The target was 2-iminobutanoate/2-iminopropanoate deaminase.

Target sequence: MSSLIKKVISTVKAPGAIGPYSQAVLVDRTIYISGQIGMDPSSGQLVPGGVVEEAKQALTNMGEILKAAGCDFTNVVKTTVLLADINDFGTVNEIYKQYFRSDFPARAAYQVAALPKVSTLEND

Starting minibinder: GPGDYRTVIMEVVGFARVEAVIEAAREFGALRVEVELLNRAEAERRRRYRVEVELPDDEDADDKTQTLLAAGGAVFFTAEAVLPR

Modelled complex:
Amino acid sequence: MSSLIKKVISTVKAPGAIGPYSQAVLVDRTIYISGQIGMDPSSGQLVPGGVVEEAKQALTNMGEILKAAGCDFTNVVKTTVLLADINDFGTVNEIYKQYFRSDFPARAAYQVAALPKVSTLEND
Amino acid sequence: GPGDYRTVIMEVVGFARVEAVIEAAREFGALRVEVELLNRAEAERRRRYRVEVELPDDEDADDKTQTLLAAGGAVFFTAEAVLPR
Repeated sequence: MSSLIKKVISTVKAPGAIGPYSQAVLVDRTIYISGQIGMDPSSGQLVPGGVVEEAKQALTNMGEILKAAGCDFTNVVKTTVLLADINDFGTVNEIYKQYFRSDFPARAAYQVAALPKVSTLEND
Repeated sequence: GPGDYRTVIMEVVGFARVEAVIEAAREFGALRVEVELLNRAEAERRRRYRVEVELPDDEDADDKTQTLLAAGGAVFFTAEAVLPR
């Protein structure tokens, strides 16, 4: 019986795992990449500049993980995109096209459901 | 006991996202949530907030941390790729 080997892929050029997950895993010839947000890997904070800069940083992080796995954006076959605000979808698409140029991967896109309104909180 | 709590710190743009983080933190049993306005941009969607969440460092804390960070971000990408032969 042949067995499939799971290889953990990681790079310091993308946000490190802060829990029981890997940045990516490789099984056979398929790479599964963990969710990327617009976090600066060196500071551990979301980048300033709103959805535009966050999308660029998230896709930059993905690019570093792909590179560590020995491939690039042209090898991506499926993406999933989650948005906090569906009104940003057009803007996100324009950023996305800077990384996925042609022969686009299959894609699912979802808005994260808004939480019910809660009382306004103020800083001390 | 010691190490039973963790603090998650993030900068969040727009109060709608702050509200999402607060609600998730409450559902996760956060001990403390602090929000600080960092700038006073005229458009609410461009106002920046520092959000600090203290939550139990239990067996689910890593997943809860990821959920808080995602709720605070505007966009989240996953991908699957196939190595060329």

All structures and binding effects described here came from computation, not from measurement.

The first step applied V21I/R48M/E80D to the starting design, the initial reference. Binder V21, in helix 1, had no steady target contact, and R48, in strand 3, only grazed target P48. In strand 4, E80 lay against target Y32 and K78 and formed backbone hydrogen bonds with V77 and K78. Predicted binding was essentially unchanged, so the edits were dropped. I21 still lacked a partner, M48 grazed target G49, and D80 preserved the contacts of E80, suggesting that a shorter acid sufficed.

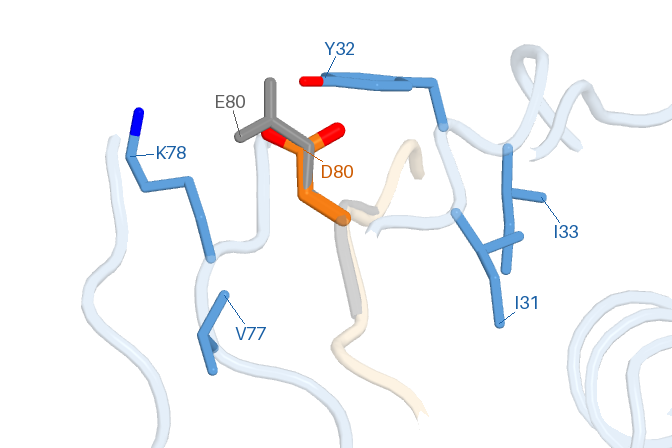
E80D beside target Y32, V77 and K78, with the old side chain gray, the new one orange and target residues blue. In every panel, a dashed line is a polar contact in that particular model; the description keeps to bonds found in a majority of the models.

I22V/E80K paired a trim at binder I22, a helix 1 residue without steady target contact, with a charge reversal beside target Y32 and K78. The pair was expected to leave affinity about level and was not kept. K80 no longer lay against target K78, but retained Y32 and the backbone bonds, which probably mattered more than charge here.

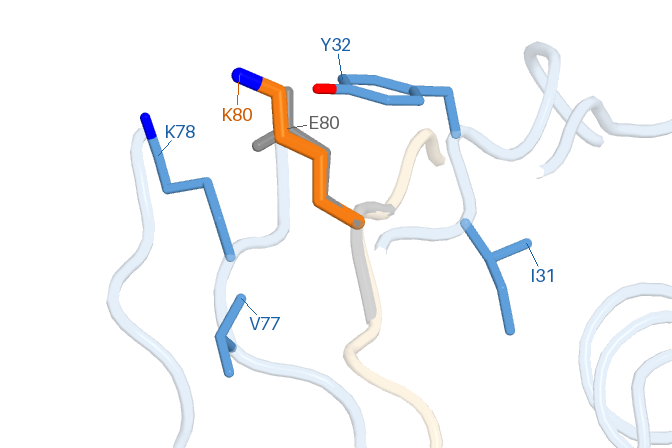
E80K with target I31, Y32, V77 and K78.

In helix 2, D62A removed an acid that rested on target G19. It made no appreciable difference to predicted binding, and the reference stood. The alanine met target I18 instead, so the carboxylate seemed dispensable.

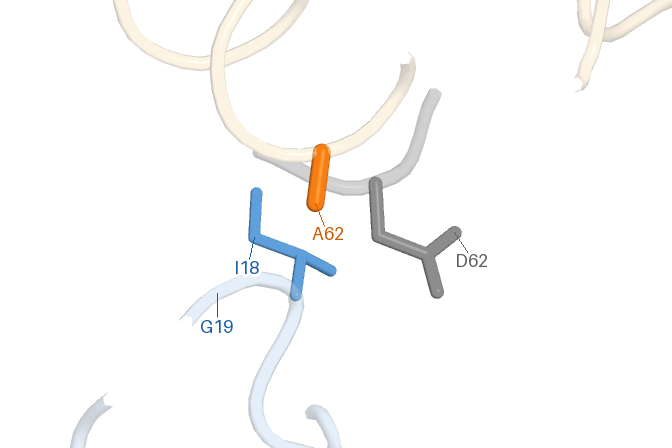
D62A near target I18 and G19, with the old binder overlaid on the new pose.

L83F altered the loop after strand 4, where the binder's leucine touched target L26, I31 and C71 and hydrogen-bonded to R29 through its backbone. Expected affinity hardly moved, and leucine stayed. The ring contacted target L26, R29, I31 and G70 with the backbone bonds intact, apparently trading one adequate fit for another.

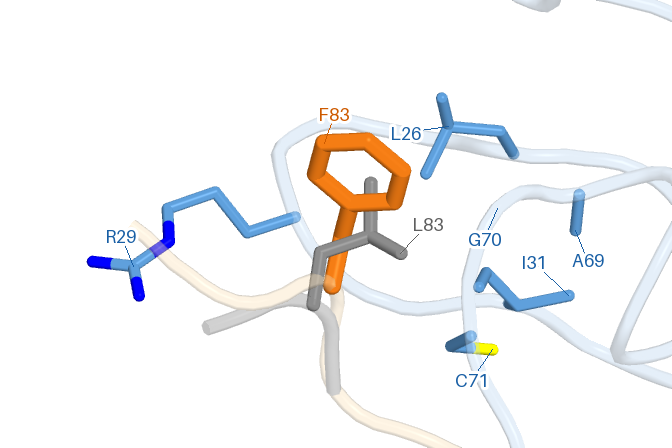
L83F among target L26, R29, I31, G70 and C71.

A70W enlarged a helix 2 residue that had scarcely reached target I37. The edit was predicted to improve binding, and this variant became the reference. The tryptophan rested against I37, while binder Q66 gained a hydrogen bond to target Y21. The broad indole ring probably covered hydrophobic surface that a methyl group had left exposed.

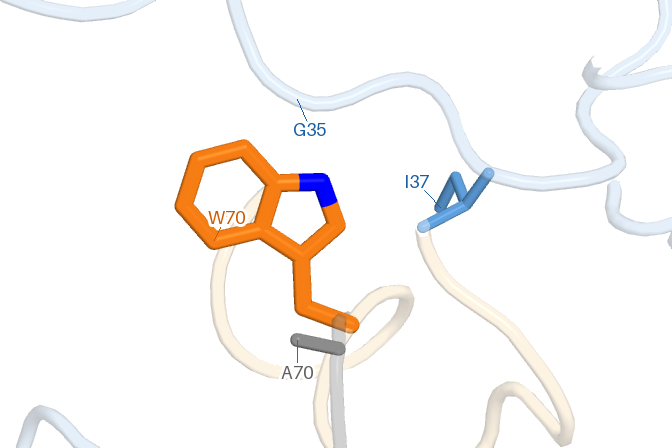
A70W with target G35 and I37.

The next step combined D62R/F77Q/T78W. Binder D62 now touched target I18. In strand 4, F77 sat among target A55, A58, L59, V81 and V92 and paired its backbone with Q36, while T78 paired with target T80. Together the edits were expected to reduce affinity, and they were discarded. R62 only brushed target I18, Q77 lost target A55 and V92 but hydrogen-bonded to Y96, and W78 lay over target G35, T80 and L82. Placing a polar amide in a hydrophobic pocket was a plausible cost, although the combination did not isolate it.

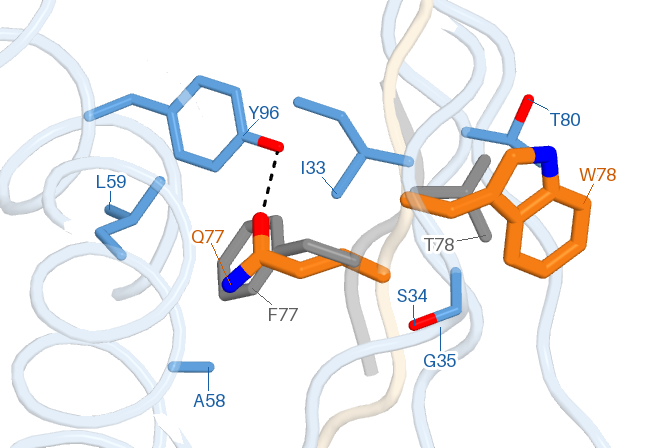
F77Q and T78W with target G35, A58, L59, T80 and Y96.

A81E replaced a strand 4 alanine that fitted against target N75 and V76 and shared a backbone hydrogen bond with I31. It was predicted to impair binding severely and was rejected. The variant could not be placed reliably on the target, leaving its contacts unknown. Most likely, a space suited to a methyl group could not accept a longer, charged side chain without disturbing the strand pairing.

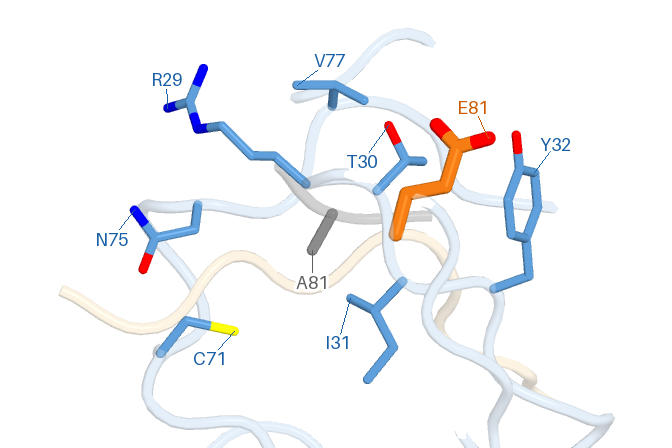
A81E overlaid on the earlier design's pose, near target I31, Y32, N75 and V77.

T78S took a methyl group from the binder threonine whose backbone paired with target T80. The predicted effect on binding was negligible, so the reference remained. Serine made the same backbone bond, which suggested that the methyl contributed little.

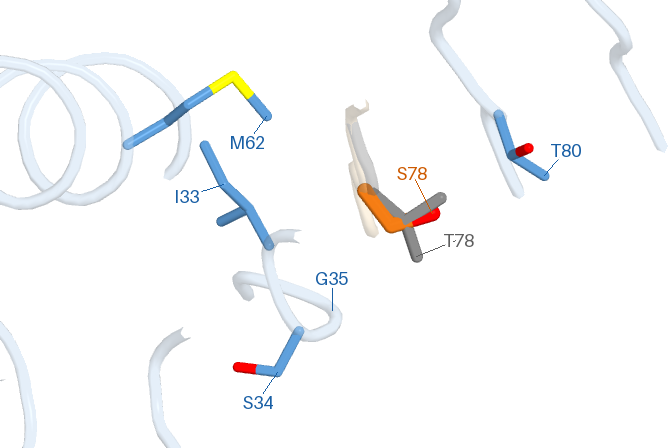
T78S with target I33, S34, G35 and T80.

L83K returned to the binder's loop leucine, which in this reference touched target L26, R29, A69 and C71. Affinity was expected to stay much the same, and the edit was set aside. Lysine lay along target L26, R29, I31 and C71 and hydrogen-bonded to the backbone of A69. Its long hydrocarbon stem may have stood in for leucine.

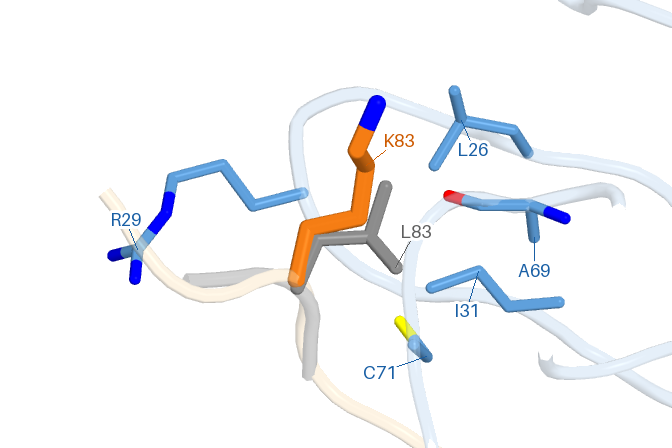
L83K among target L26, R29, I31, A69 and C71.

L83Q put a neutral amide into that same patch. Again, predicted binding held steady and leucine was retained. Glutamine touched target L26, R29 and C71 and also bonded to the A69 backbone. Every residue tried here preserved the binder's backbone bonds to target R29, a likely reason for the tolerance.

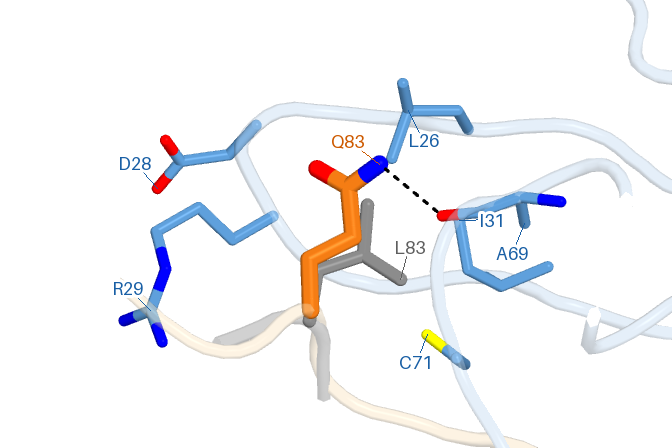
L83Q among target L26, R29, A69 and C71.

In helix 1, E27M replaced a glutamate that leaned on target L121. No real change in affinity was expected, and the edit was not carried forward. Methionine found no lasting partner despite being more hydrophobic, so the original contact was probably peripheral.

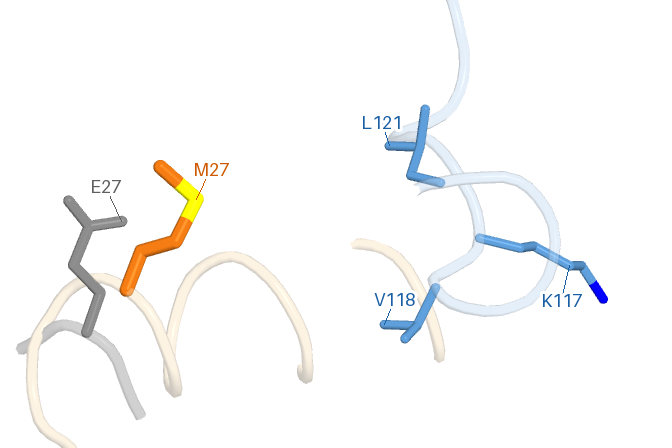
E27M near target K117, V118 and L121.

F77L shrank the binder side chain lodged among target A55, A58, L59, V81 and V92. The variant was predicted to bind about as well as the reference, which kept its phenylalanine. Leucine reached target A58, L59 and V81 and maintained the backbone bond with Q36. The pocket thus seemed to accept a smaller hydrophobic group in place of an aromatic ring.

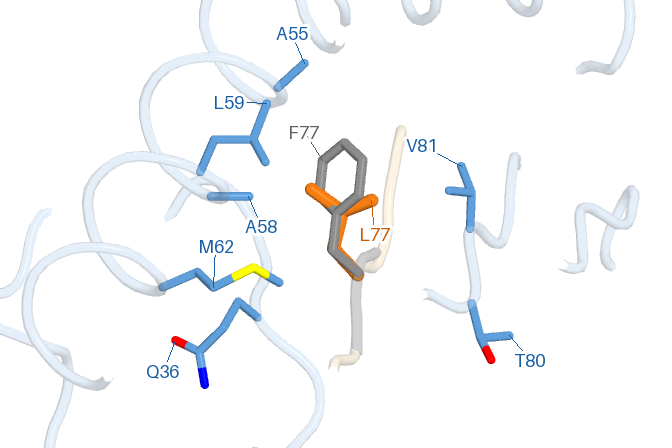
F77L with target Q36, A55, A58, L59 and V81.

F76T changed the neighboring strand 4 residue, which covered target G35, I37 and L82 and paired its backbone with L82. This edit was expected to enhance affinity, and it joined W70 in the reference. Threonine had the same partners, so the contacts did not explain the gain. One possibility was that its β-branched side chain favored the extended shape of the strand.

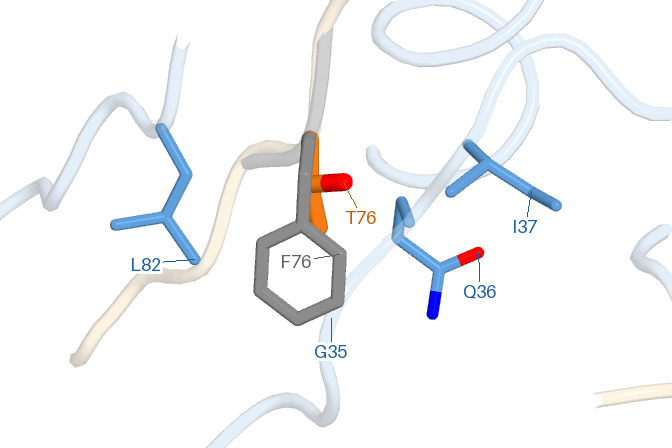
F76T with target G35, Q36, I37 and L82.

G73S added a side chain in the loop before strand 4, where glycine had only skimmed target L46, E54 and A84. Predicted binding was little affected, and the edit was not adopted at this step. Serine settled against target I37 and L46, apparently too small a gain to matter alone.

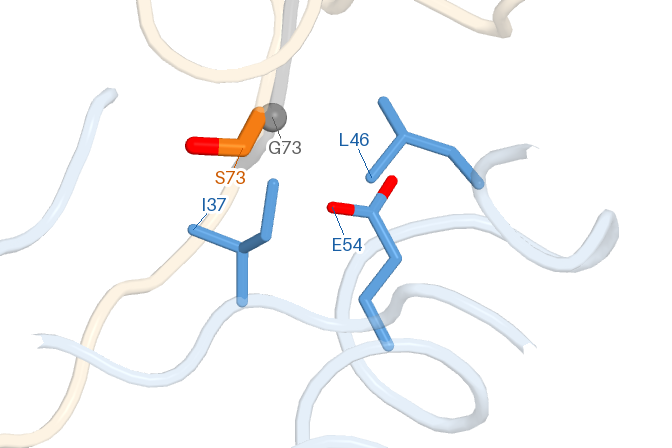
G73S near target I37, L46 and E54.

L69S swapped the helix 2 leucine that rested on target M39 and L46 for a small polar residue. A large loss of affinity was predicted, so leucine stayed. No dependable bound arrangement emerged for the variant. Serine presumably could not cover this nonpolar patch, and it may also have weakened the helix.

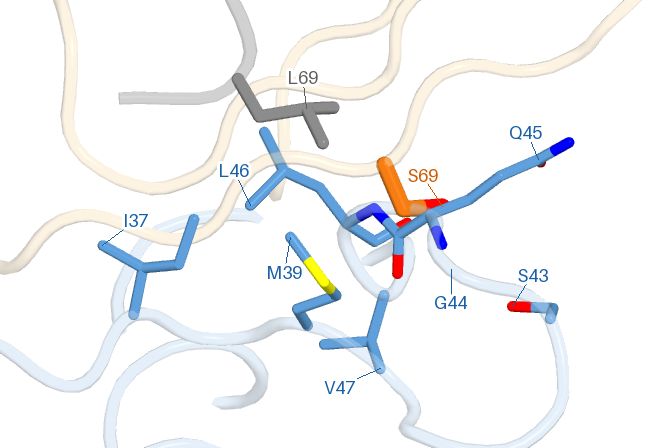
L69S overlaid on the earlier design's pose, near target I37, M39 and L46.

D63E/G73S/T78S brought two earlier edits together with one in helix 2. Binder D63 lightly touched target I18, G19 and P20, G73 skimmed target L46, E54 and A84, and T78 paired with target T80. The combination was predicted to improve binding and became the reference. E63 remained a glancing contact, S73 again met target I37 and L46, and S78 kept the backbone bond. Neither serine had helped alone and D63E was never tried separately, so no single edit could take the credit. Small effects may have added up.

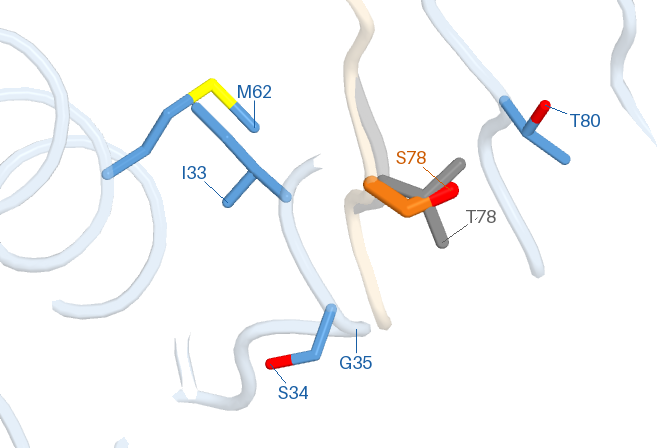
T78S, from the combined edit, with target I33, S34, G35 and T80.

V13Q/A74G edited strand 1 and the loop before strand 4. Binder V13 just reached target G50, while A74 touched target V51 and used its backbone to hydrogen-bond with E54 and A84. Expected to enhance affinity, the pair was carried forward. Q13 lay against target G50 and bonded to the backbone of V51, whereas G74 gave up the V51 contact but kept its hydrogen bonds. The glutamine's reach, the glycine's flexibility or both could have been responsible.

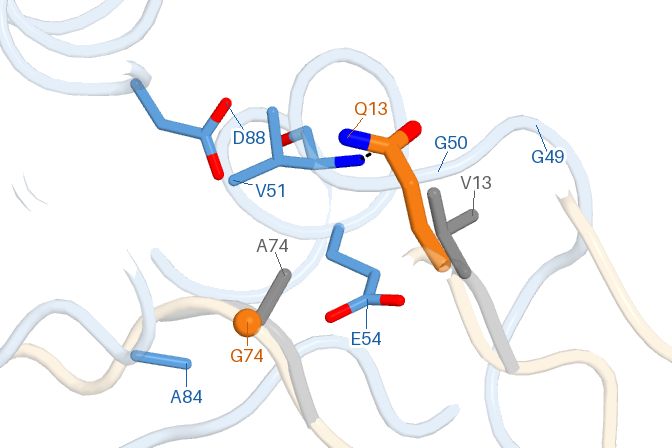
A74G and V13Q with target G50, V51, E54 and A84.

S78N placed an amide on the binder residue paired with target T80. It left predicted binding about where it was, and serine was kept. Asparagine preserved the pairing and added a hydrogen bond to the backbone of target G35. That bond may merely have repaid the cost of stripping water from the amide.

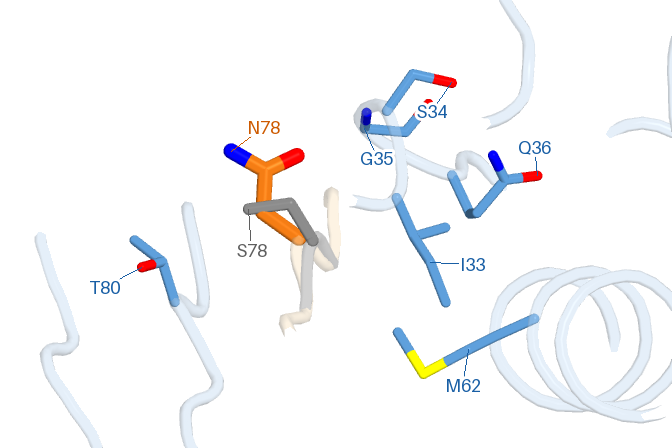
S78N with target S34, G35, Q36 and T80.

The best design overall carried V13Q/D63E/A70W/G73S/A74G/F76T/T78S, a set of edits predicted to improve binding greatly over the start.

Final sequence: GPGDYRTVIMEVQGFARVEAVIEAAREFGALRVEVELLNRAEAERRRRYRVEVELPDDEDADEKTQTLLWAGSGVTFSAEAVLPR

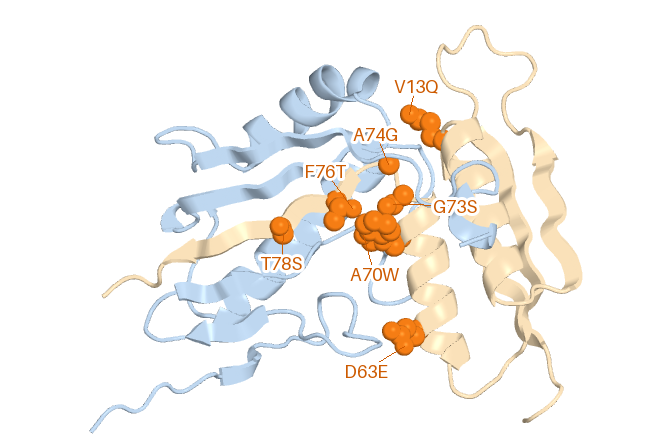
The final complex, with the target pale blue, the binder pale orange and side chains that differ from the start as orange spheres.

Taken together, the predictions favored a binder whose residues 74 to 83, strand 4 and its flanks, formed a run of backbone hydrogen bonds with the target. Along it, binder V75 and F77 occupied the hydrophobic region around target A55 and V92, with leucine also acceptable at 77. Threonine was preferred to phenylalanine at 76, and the small alanine at 81 suited the space by target N75 and V76. Binder positions 80 and 83 tolerated varied chemistry, and 78 accepted small polar residues.

Beyond the strand, the predictions favored substantial hydrophobic side chains on helix 2, with L69 against target M39 and L46 and tryptophan at 70 near target I37. Binder Q13 with G74, and E63 with S73 and S78, were supported only as groups. The changes to avoid were a long, charged residue such as glutamate at 81, a small polar one such as serine at 69, and the D62R/F77Q/T78W combination, which put a polar group into the target's hydrophobic pocket.